Reshaping a minibinder for FlgA

The target is the flagellar basal body P-ring formation protein FlgA from Sphingomonadales: MTIIRRALALALLGGAAPLAAQGFENLDRLEGDLIAQLGAGIGEPGGPAAGIDRRLKLAACPARPEFDAPHLNAVAIRCPANGWRIRVPLTRGDAVGAAQAVAAPVVLRGDAVSVVAAGRGFTVSQAGVAQENGAPGERIRVRIDQRKPPIYAEVVAQGEVRISGLN

The starting design is an 87-residue minibinder: MKLKIKSVKKIGEDTYTLIGQLIVKDEESNTEIRFFFKVEIDLAEGWAYFYTYEKDENGKWRLSNIKEKSFEELEEIVEEFKKKINQ

Predicted structure:
Amino acid sequence: MTIIRRALALALLGGAAPLAAQGFENLDRLEGDLIAQLGAGIGEPGGPAAGIDRRLKLAACPARPEFDAPHLNAVAIRCPANGWRIRVPLTRGDAVGAAQAVAAPVVLRGDAVSVVAAGRGFTVSQAGVAQENGAPGERIRVRIDQRKPPIYAEVVAQGEVRISGLN
Amino acid sequence: MKLKIKSVKKIGEDTYTLIGQLIVKDEESNTEIRFFFKVEIDLAEGWAYFYTYEKDENGKWRLSNIKEKSFEELEEIVEEFKKKINQ
């Protein structure tokens, strides 16, 4: 019921709003990316409090806009190349607003995880143990070898973290 | 991130086995992480089998997955392989 209600809310958000794209940032895509990043739809706890104001005229970002970690119940979206920045208030979801993770952690301290690195066209992995709780997108410490320091890896999903190949 | 081909062995007329590592340095912990893989290449058929291994709790490598890959999918590895056999 809860997941279905959230999915229905997202479907309602997909209404026939016009898309403004030429020379300006695509606000429909930006909003969709924000919802995906936060893991909650407009008006849902931890999601955007309202849709991005379609009257905004932001110069199209030549790279993907950066989403800052939630801070003071809002997320800043920035384009460093163009210098624009907007703040999107979040629906009061309380403890859901930490970092990019508005959902509960999918990796818990002590969990066995697959530590994944990607080359071009292939992936390789090995076992590790999470040293911290983490939601998708968070960087956490993971121990691969008991005699070495933990490494930092990004949480991808339950049981999976990724290292280094992201840049 | 660094790709190293450790060895190449001919196992048939147009088939080879190569052993390699993907080496990732985590700058924050100053730790190198090494991932072990094997590829069986068939030059005549143009296919490769990509073997991944995981280190168990005793430090021994054991096979975790085998995937059939095209040379286009493994372009970086195939390029390094061709350099190695042409030296």

The site centres on the target's strands around Val115 and Val124, with Ile151 and Ile163 nearby and Arg139 to one side. All structures and outcomes here are computed, so they are predictions of binding and not measurements. Each variant makes replacements in the binder and is compared with the working design, the best so far.

1. Q: What do T31V, I33V and T52S do together?

A: The variant ranks better and becomes the working design. Binder Thr31 packed against target Ile151; Val31 also reaches Lys148 and Pro149, plausibly because an all-carbon side chain suits this patch. Val33 keeps isoleucine's contacts, while Ser52 only grazes the target.

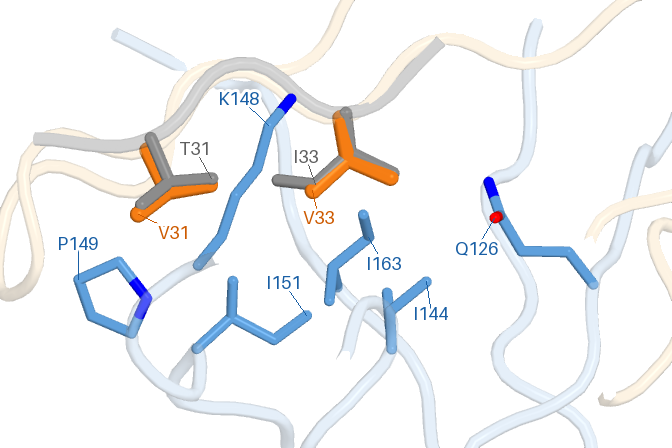
I33V and T31V near target Ile144, Pro149, Ile151 and Ile163, with old side chains gray, new ones orange and target residues blue. These views use one predicted model apiece and draw its polar contacts as dashes; the description keeps to bonds found in a majority of the models.

2. Q: How do E28I and I77F fare?

A: The predicted effect is negative. Binder Ile28 still meets target Tyr152 but cannot make glutamate's salt bridge to Arg139. In the binder's helix, Phe77 loses isoleucine's hold on target Phe122. Either loss could matter.

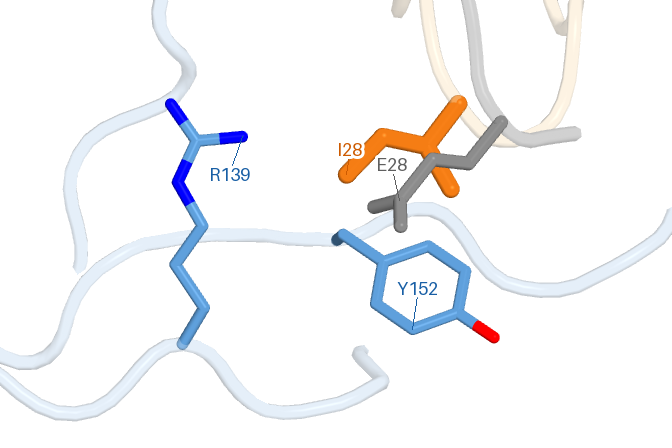
E28I beside target Arg139 and Tyr152.

3. Q: What about V33P with E75R?

A: This pair ranks worse. Proline, usually awkward within a strand, keeps target Ile144 and Ile151 but loses Ile163. The binder's Arg75 also puts positive charge near target Arg120, where repulsion is likely.

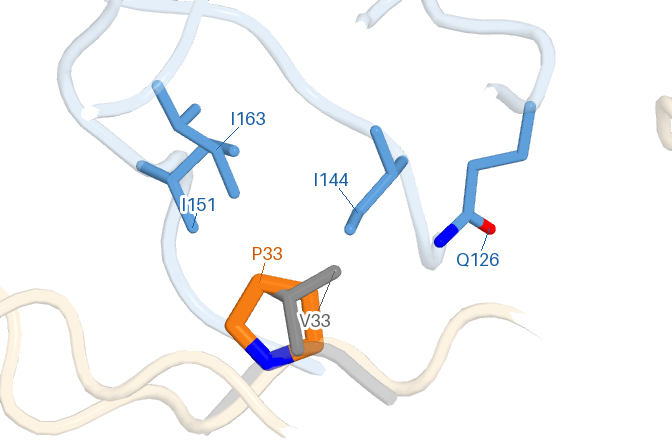
V33P with target Ile144, Ile151 and Ile163.

4. Q: What happens with L22R and E28D?

A: The variant ranks far worse. Binder Asp28 preserves the salt bridge to target Arg139, so suspicion falls on Arg22, which packs against target Phe122 and Val124 as leucine did but brings charge to a greasy surface.

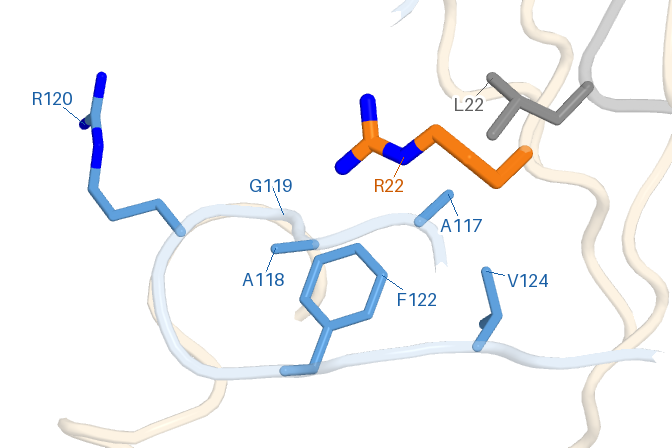
L22R near target Phe122 and Val124.

5. Q: And E45K, Y49L and I66A?

A: The predicted effect is positive, and all three join the working design. None had a steady target contact, and only Ala66 now brushes target Leu56 and Lys57. Binder Ser52 gains a hydrogen bond to the backbone of target Ser125, so any benefit may be indirect.

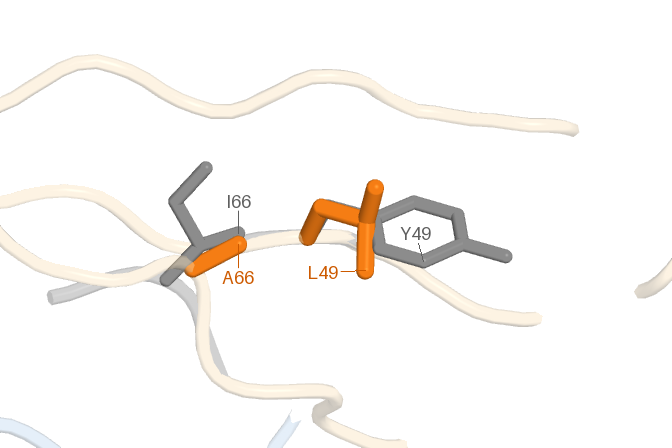
I66A and Y49L, with the old binder laid onto the new pose and no target residue close enough to draw.

6. Q: What if V31T and V33I restore the starting residues?

A: The reversal ranks worse. Binder Thr31 loses target Pro149, and Ile33 loses Ile144 and Ile163, leaving both on Ile151. This supports the valines as a pair without separating their contributions.

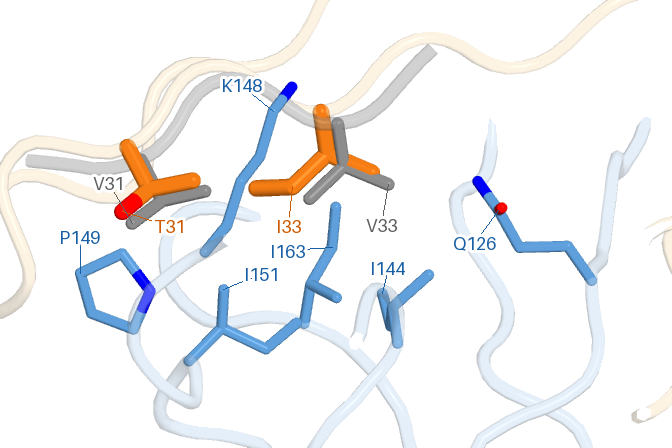
V33I and V31T near target Ile144, Pro149, Ile151 and Ile163.

7. Q: How does the design respond to F35L, F50R and E68R?

A: It ranks far worse, with no reliable pose. Binder Phe35 covered a patch including target Val115, Val124 and Ile163, Phe50 lay against Phe122 and Val124, and Glu68 paired with target Lys57. Losing aromatic packing and reversing a charge could both contribute.

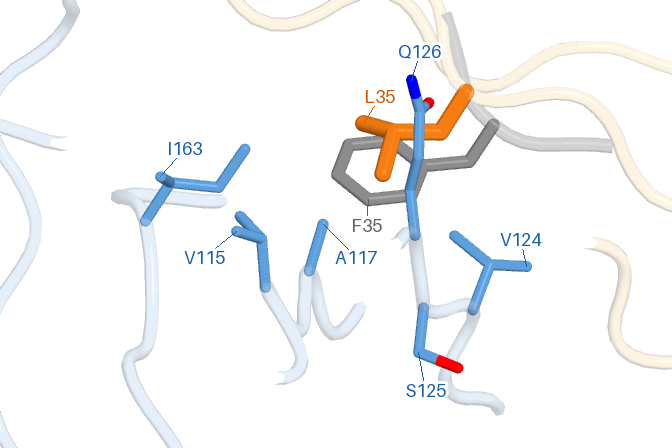
F35L with target Val115, Ala117, Val124 and Ile163.

8. Q: Where do E28K and S52I lead?

A: To a worse ranking. Binder Lys28 stays against target Tyr152 but carries the wrong charge to pair with Arg139. Ile52, lacking serine's hydroxyl, gives up the hydrogen bond to the backbone of target Ser125.

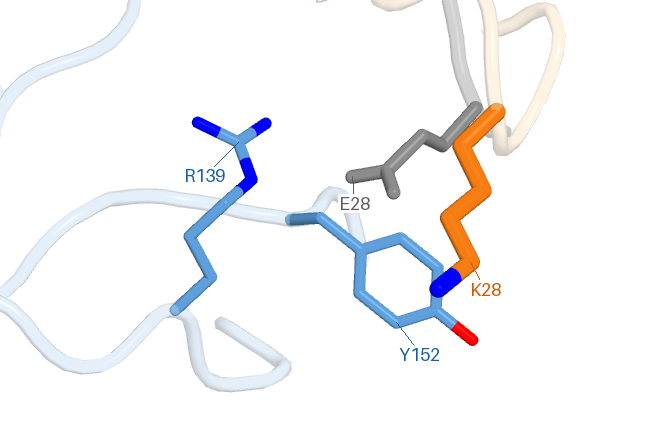
E28K beside target Arg139 and Tyr152.

9. Q: What comes of S29L, F35H and K55F?

A: The predicted effect is strongly negative, and the model cannot place the binder confidently. Binder Ser29 only skimmed the target, and Lys55 bonded to target Ala127 through its backbone. Histidine may be too polar for binder Phe35's hydrophobic patch, though it is not tested alone.

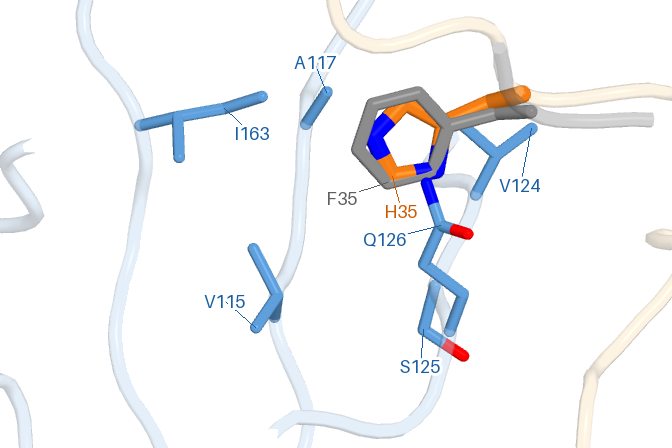
F35H with target Val115, Ala117, Val124 and Ile163.

10. Q: What do D56P and E68D change?

A: The ranking is about level, and the working design stays. Binder Pro56 grazes target Ala127, as aspartate did. The shorter Asp68 loses the salt bridge to target Lys57 and the backbone bond to Arg55, suggesting those contacts are dispensable.

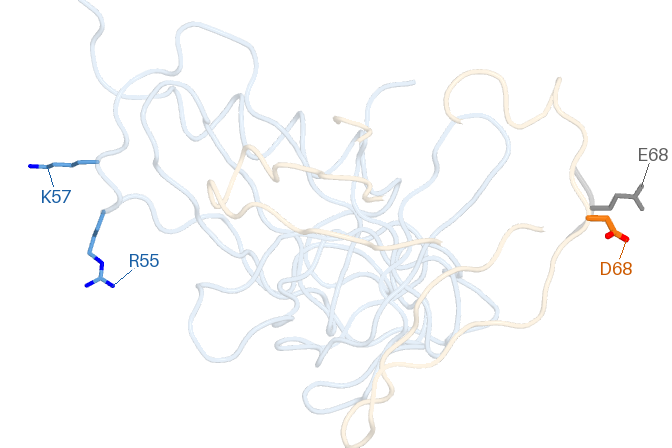
E68D near target Arg55 and Lys57.

11. Q: How about V31L and E75A?

A: They rank worse. Binder Val31 packed against target Pro149 and Ile151, whereas the longer leucine merely brushes them, so shape seems to matter as well as greasiness. Binder position 75 has no steady contact before or after.

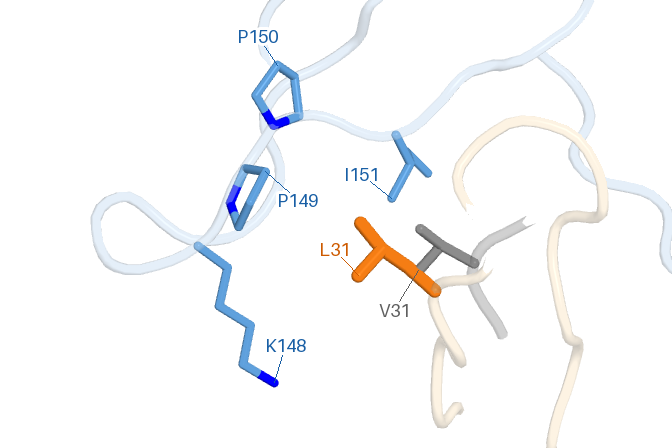
V31L near target Pro149, Pro150 and Ile151.

12. Q: What follows from V24A, E73S and L74M?

A: The predicted effect is negative. Binder Ala24 seems too short to keep valine's contacts with target Ile163 and Ser164, and Met74 leaves target Phe122. Ser73 trades a salt bridge with target Arg55 for a backbone bond to Gly121.

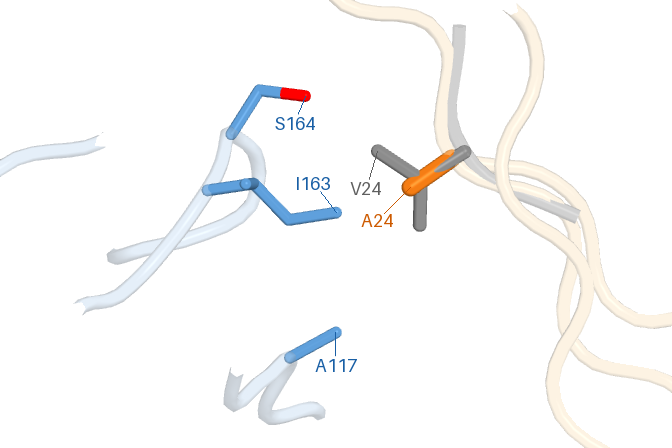
V24A near target Ala117, Ile163 and Ser164.

13. Q: What is the result of E28S with F35L?

A: The variant ranks worse. Binder Ser28 keeps a hydrogen bond to target Arg139, without the charge pairing. Leu35 retains target Ala117, Val124 and Ser125 but misses Val115, Gln126 and Ile163, covering less than the ring did.

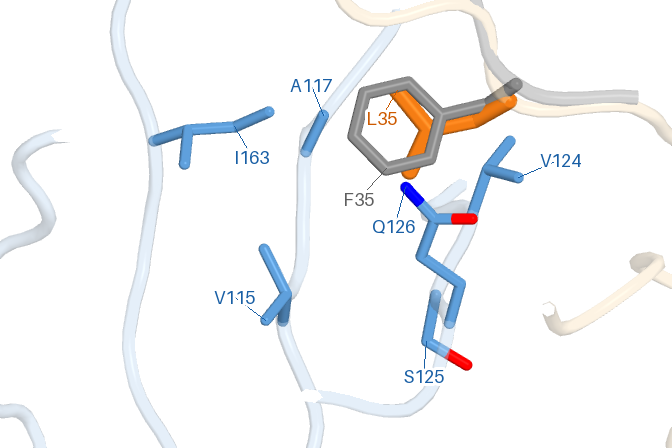
F35L near target Val115, Val124 and Ile163, with the old binder laid onto the new pose.

14. Q: How do L22K, F35D and E68M perform?

A: They rank far worse, and no dependable pose emerges. Binder Leu22 and Phe35 both packed against target Val124, and burying charges there is probably costly. Methionine also cannot make Glu68's salt bridge to target Lys57.

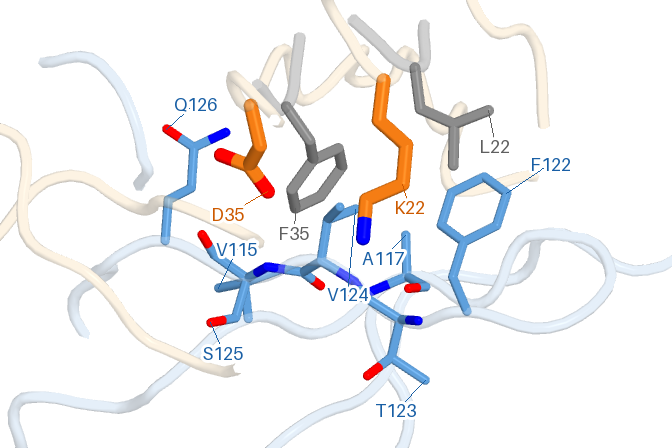
F35D and L22K near target Val115, Phe122 and Val124, with the variant laid onto the earlier design's pose.

15. Q: What about S52W and E73Y?

A: The predicted effect is strongly negative. Binder Trp52 packs against target Val124 but loses the bond to Ser125, while Tyr73 swaps the Arg55 salt bridge for contact with target Gly121. Binder Phe35 and Phe37 also lose packing, perhaps displaced by the added bulk.

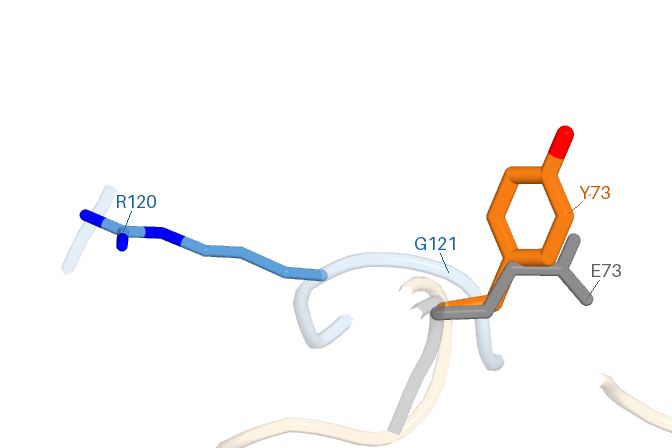
E73Y near target Arg120 and Gly121, with the old binder laid onto the new pose.

16. Q: What do F35M, F37L and E54R bring?

A: A far worse ranking. Binder Met35 loses target Ser125 and Ile163, though Leu37 stays on Val124. Arg54 rests against target Gln126 in place of glutamate's hydrogen bond to Ser125, and binder Ser52's bond there disappears too.

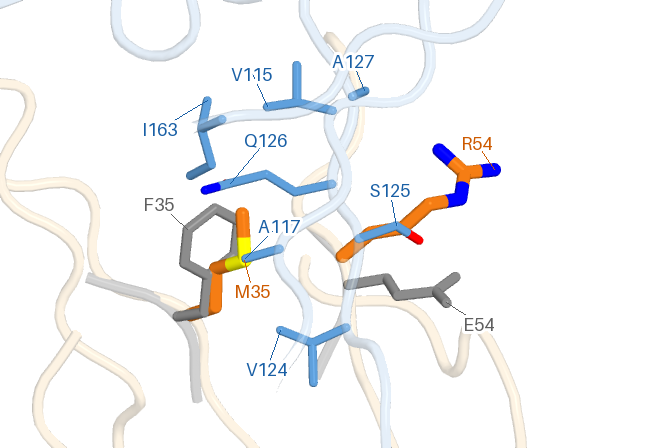
F35M and E54R near target Val115, Ser125, Gln126 and Ile163, with the old binder laid onto the new pose.

17. Q: How do R34P and Y53E turn out?

A: The variant ranks far better and becomes the working design. Binder Pro34 keeps the backbone hydrogen bond to target Gln126. Glu53 makes one to target Ser125, which tyrosine only grazed. Binder Ser52 now bonds to target Thr123's backbone, and Trp61 packs against target Ser114 and Ser125. A closer fit along this strand may explain the gain, but neither replacement is isolated.

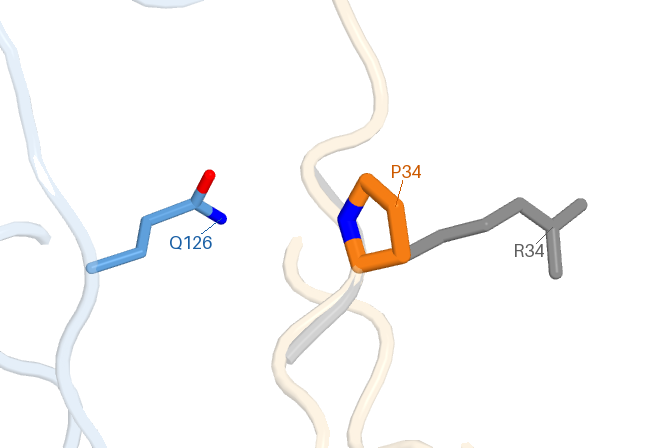
R34P beside target Gln126.

18. Q: What is the effect of M1I, E28K and E75R?

A: The predicted effect is strongly negative. Binder Ile1 meets target Leu166 in place of Ala118 and Gly165, Lys28 forfeits the Arg139 salt bridge, and Arg75 makes no steady contact. The pose shifts, and binder Glu53 loses its bond to target Ser125.

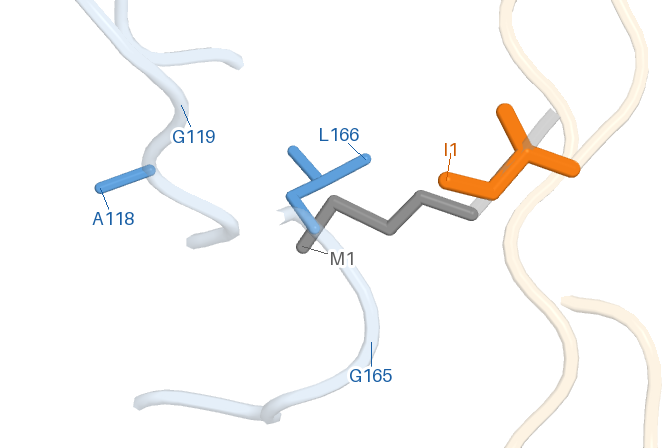
M1I near target Ala118, Gly165 and Leu166.

The best design is variant 17, which carries T31V, I33V, R34P, E45K, Y49L, T52S, Y53E and I66A. It ranks far better than the start, with a confident predicted interface.

Its sequence is: MKLKIKSVKKIGEDTYTLIGQLIVKDEESNVEVPFFFKVEIDLAKGWALFYSEEKDENGKWRLSNAKEKSFEELEEIVEEFKKKINQ

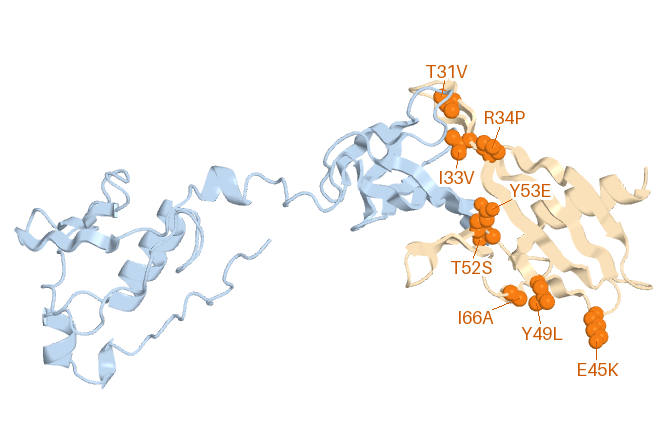
The whole final complex, with the target pale blue, the binder pale orange and side chains that differ from the start as orange spheres.

What does FlgA want from a binder? Replacements were always tested in groups, so single-position preferences are inferences. The predictions favor a hydrophobic centre: binder Phe35 across target Val115, Ala117, Val124 and Ile163, with binder Leu22, Phe50, Leu74 and Ile77 around target Phe122. Compact valines at binder positions 24, 31 and 33 suit the patch formed by target Ile144, Pro149, Ile151 and Ile163.

They also favor hydrogen bonds along the target's Thr123 to Gln126 stretch, from a small Ser52 and the backbones of Pro34 and Glu53, with binder Trp61 packed alongside. Glutamate at binder position 28 complements target Arg139.

The predictions argue against charges at binder positions 22, 35 and 50, bulk at 52, proline at 33, and loss of the acid at 28. Every variant that replaces Phe35 ranks lower, even when the new side chain is hydrophobic.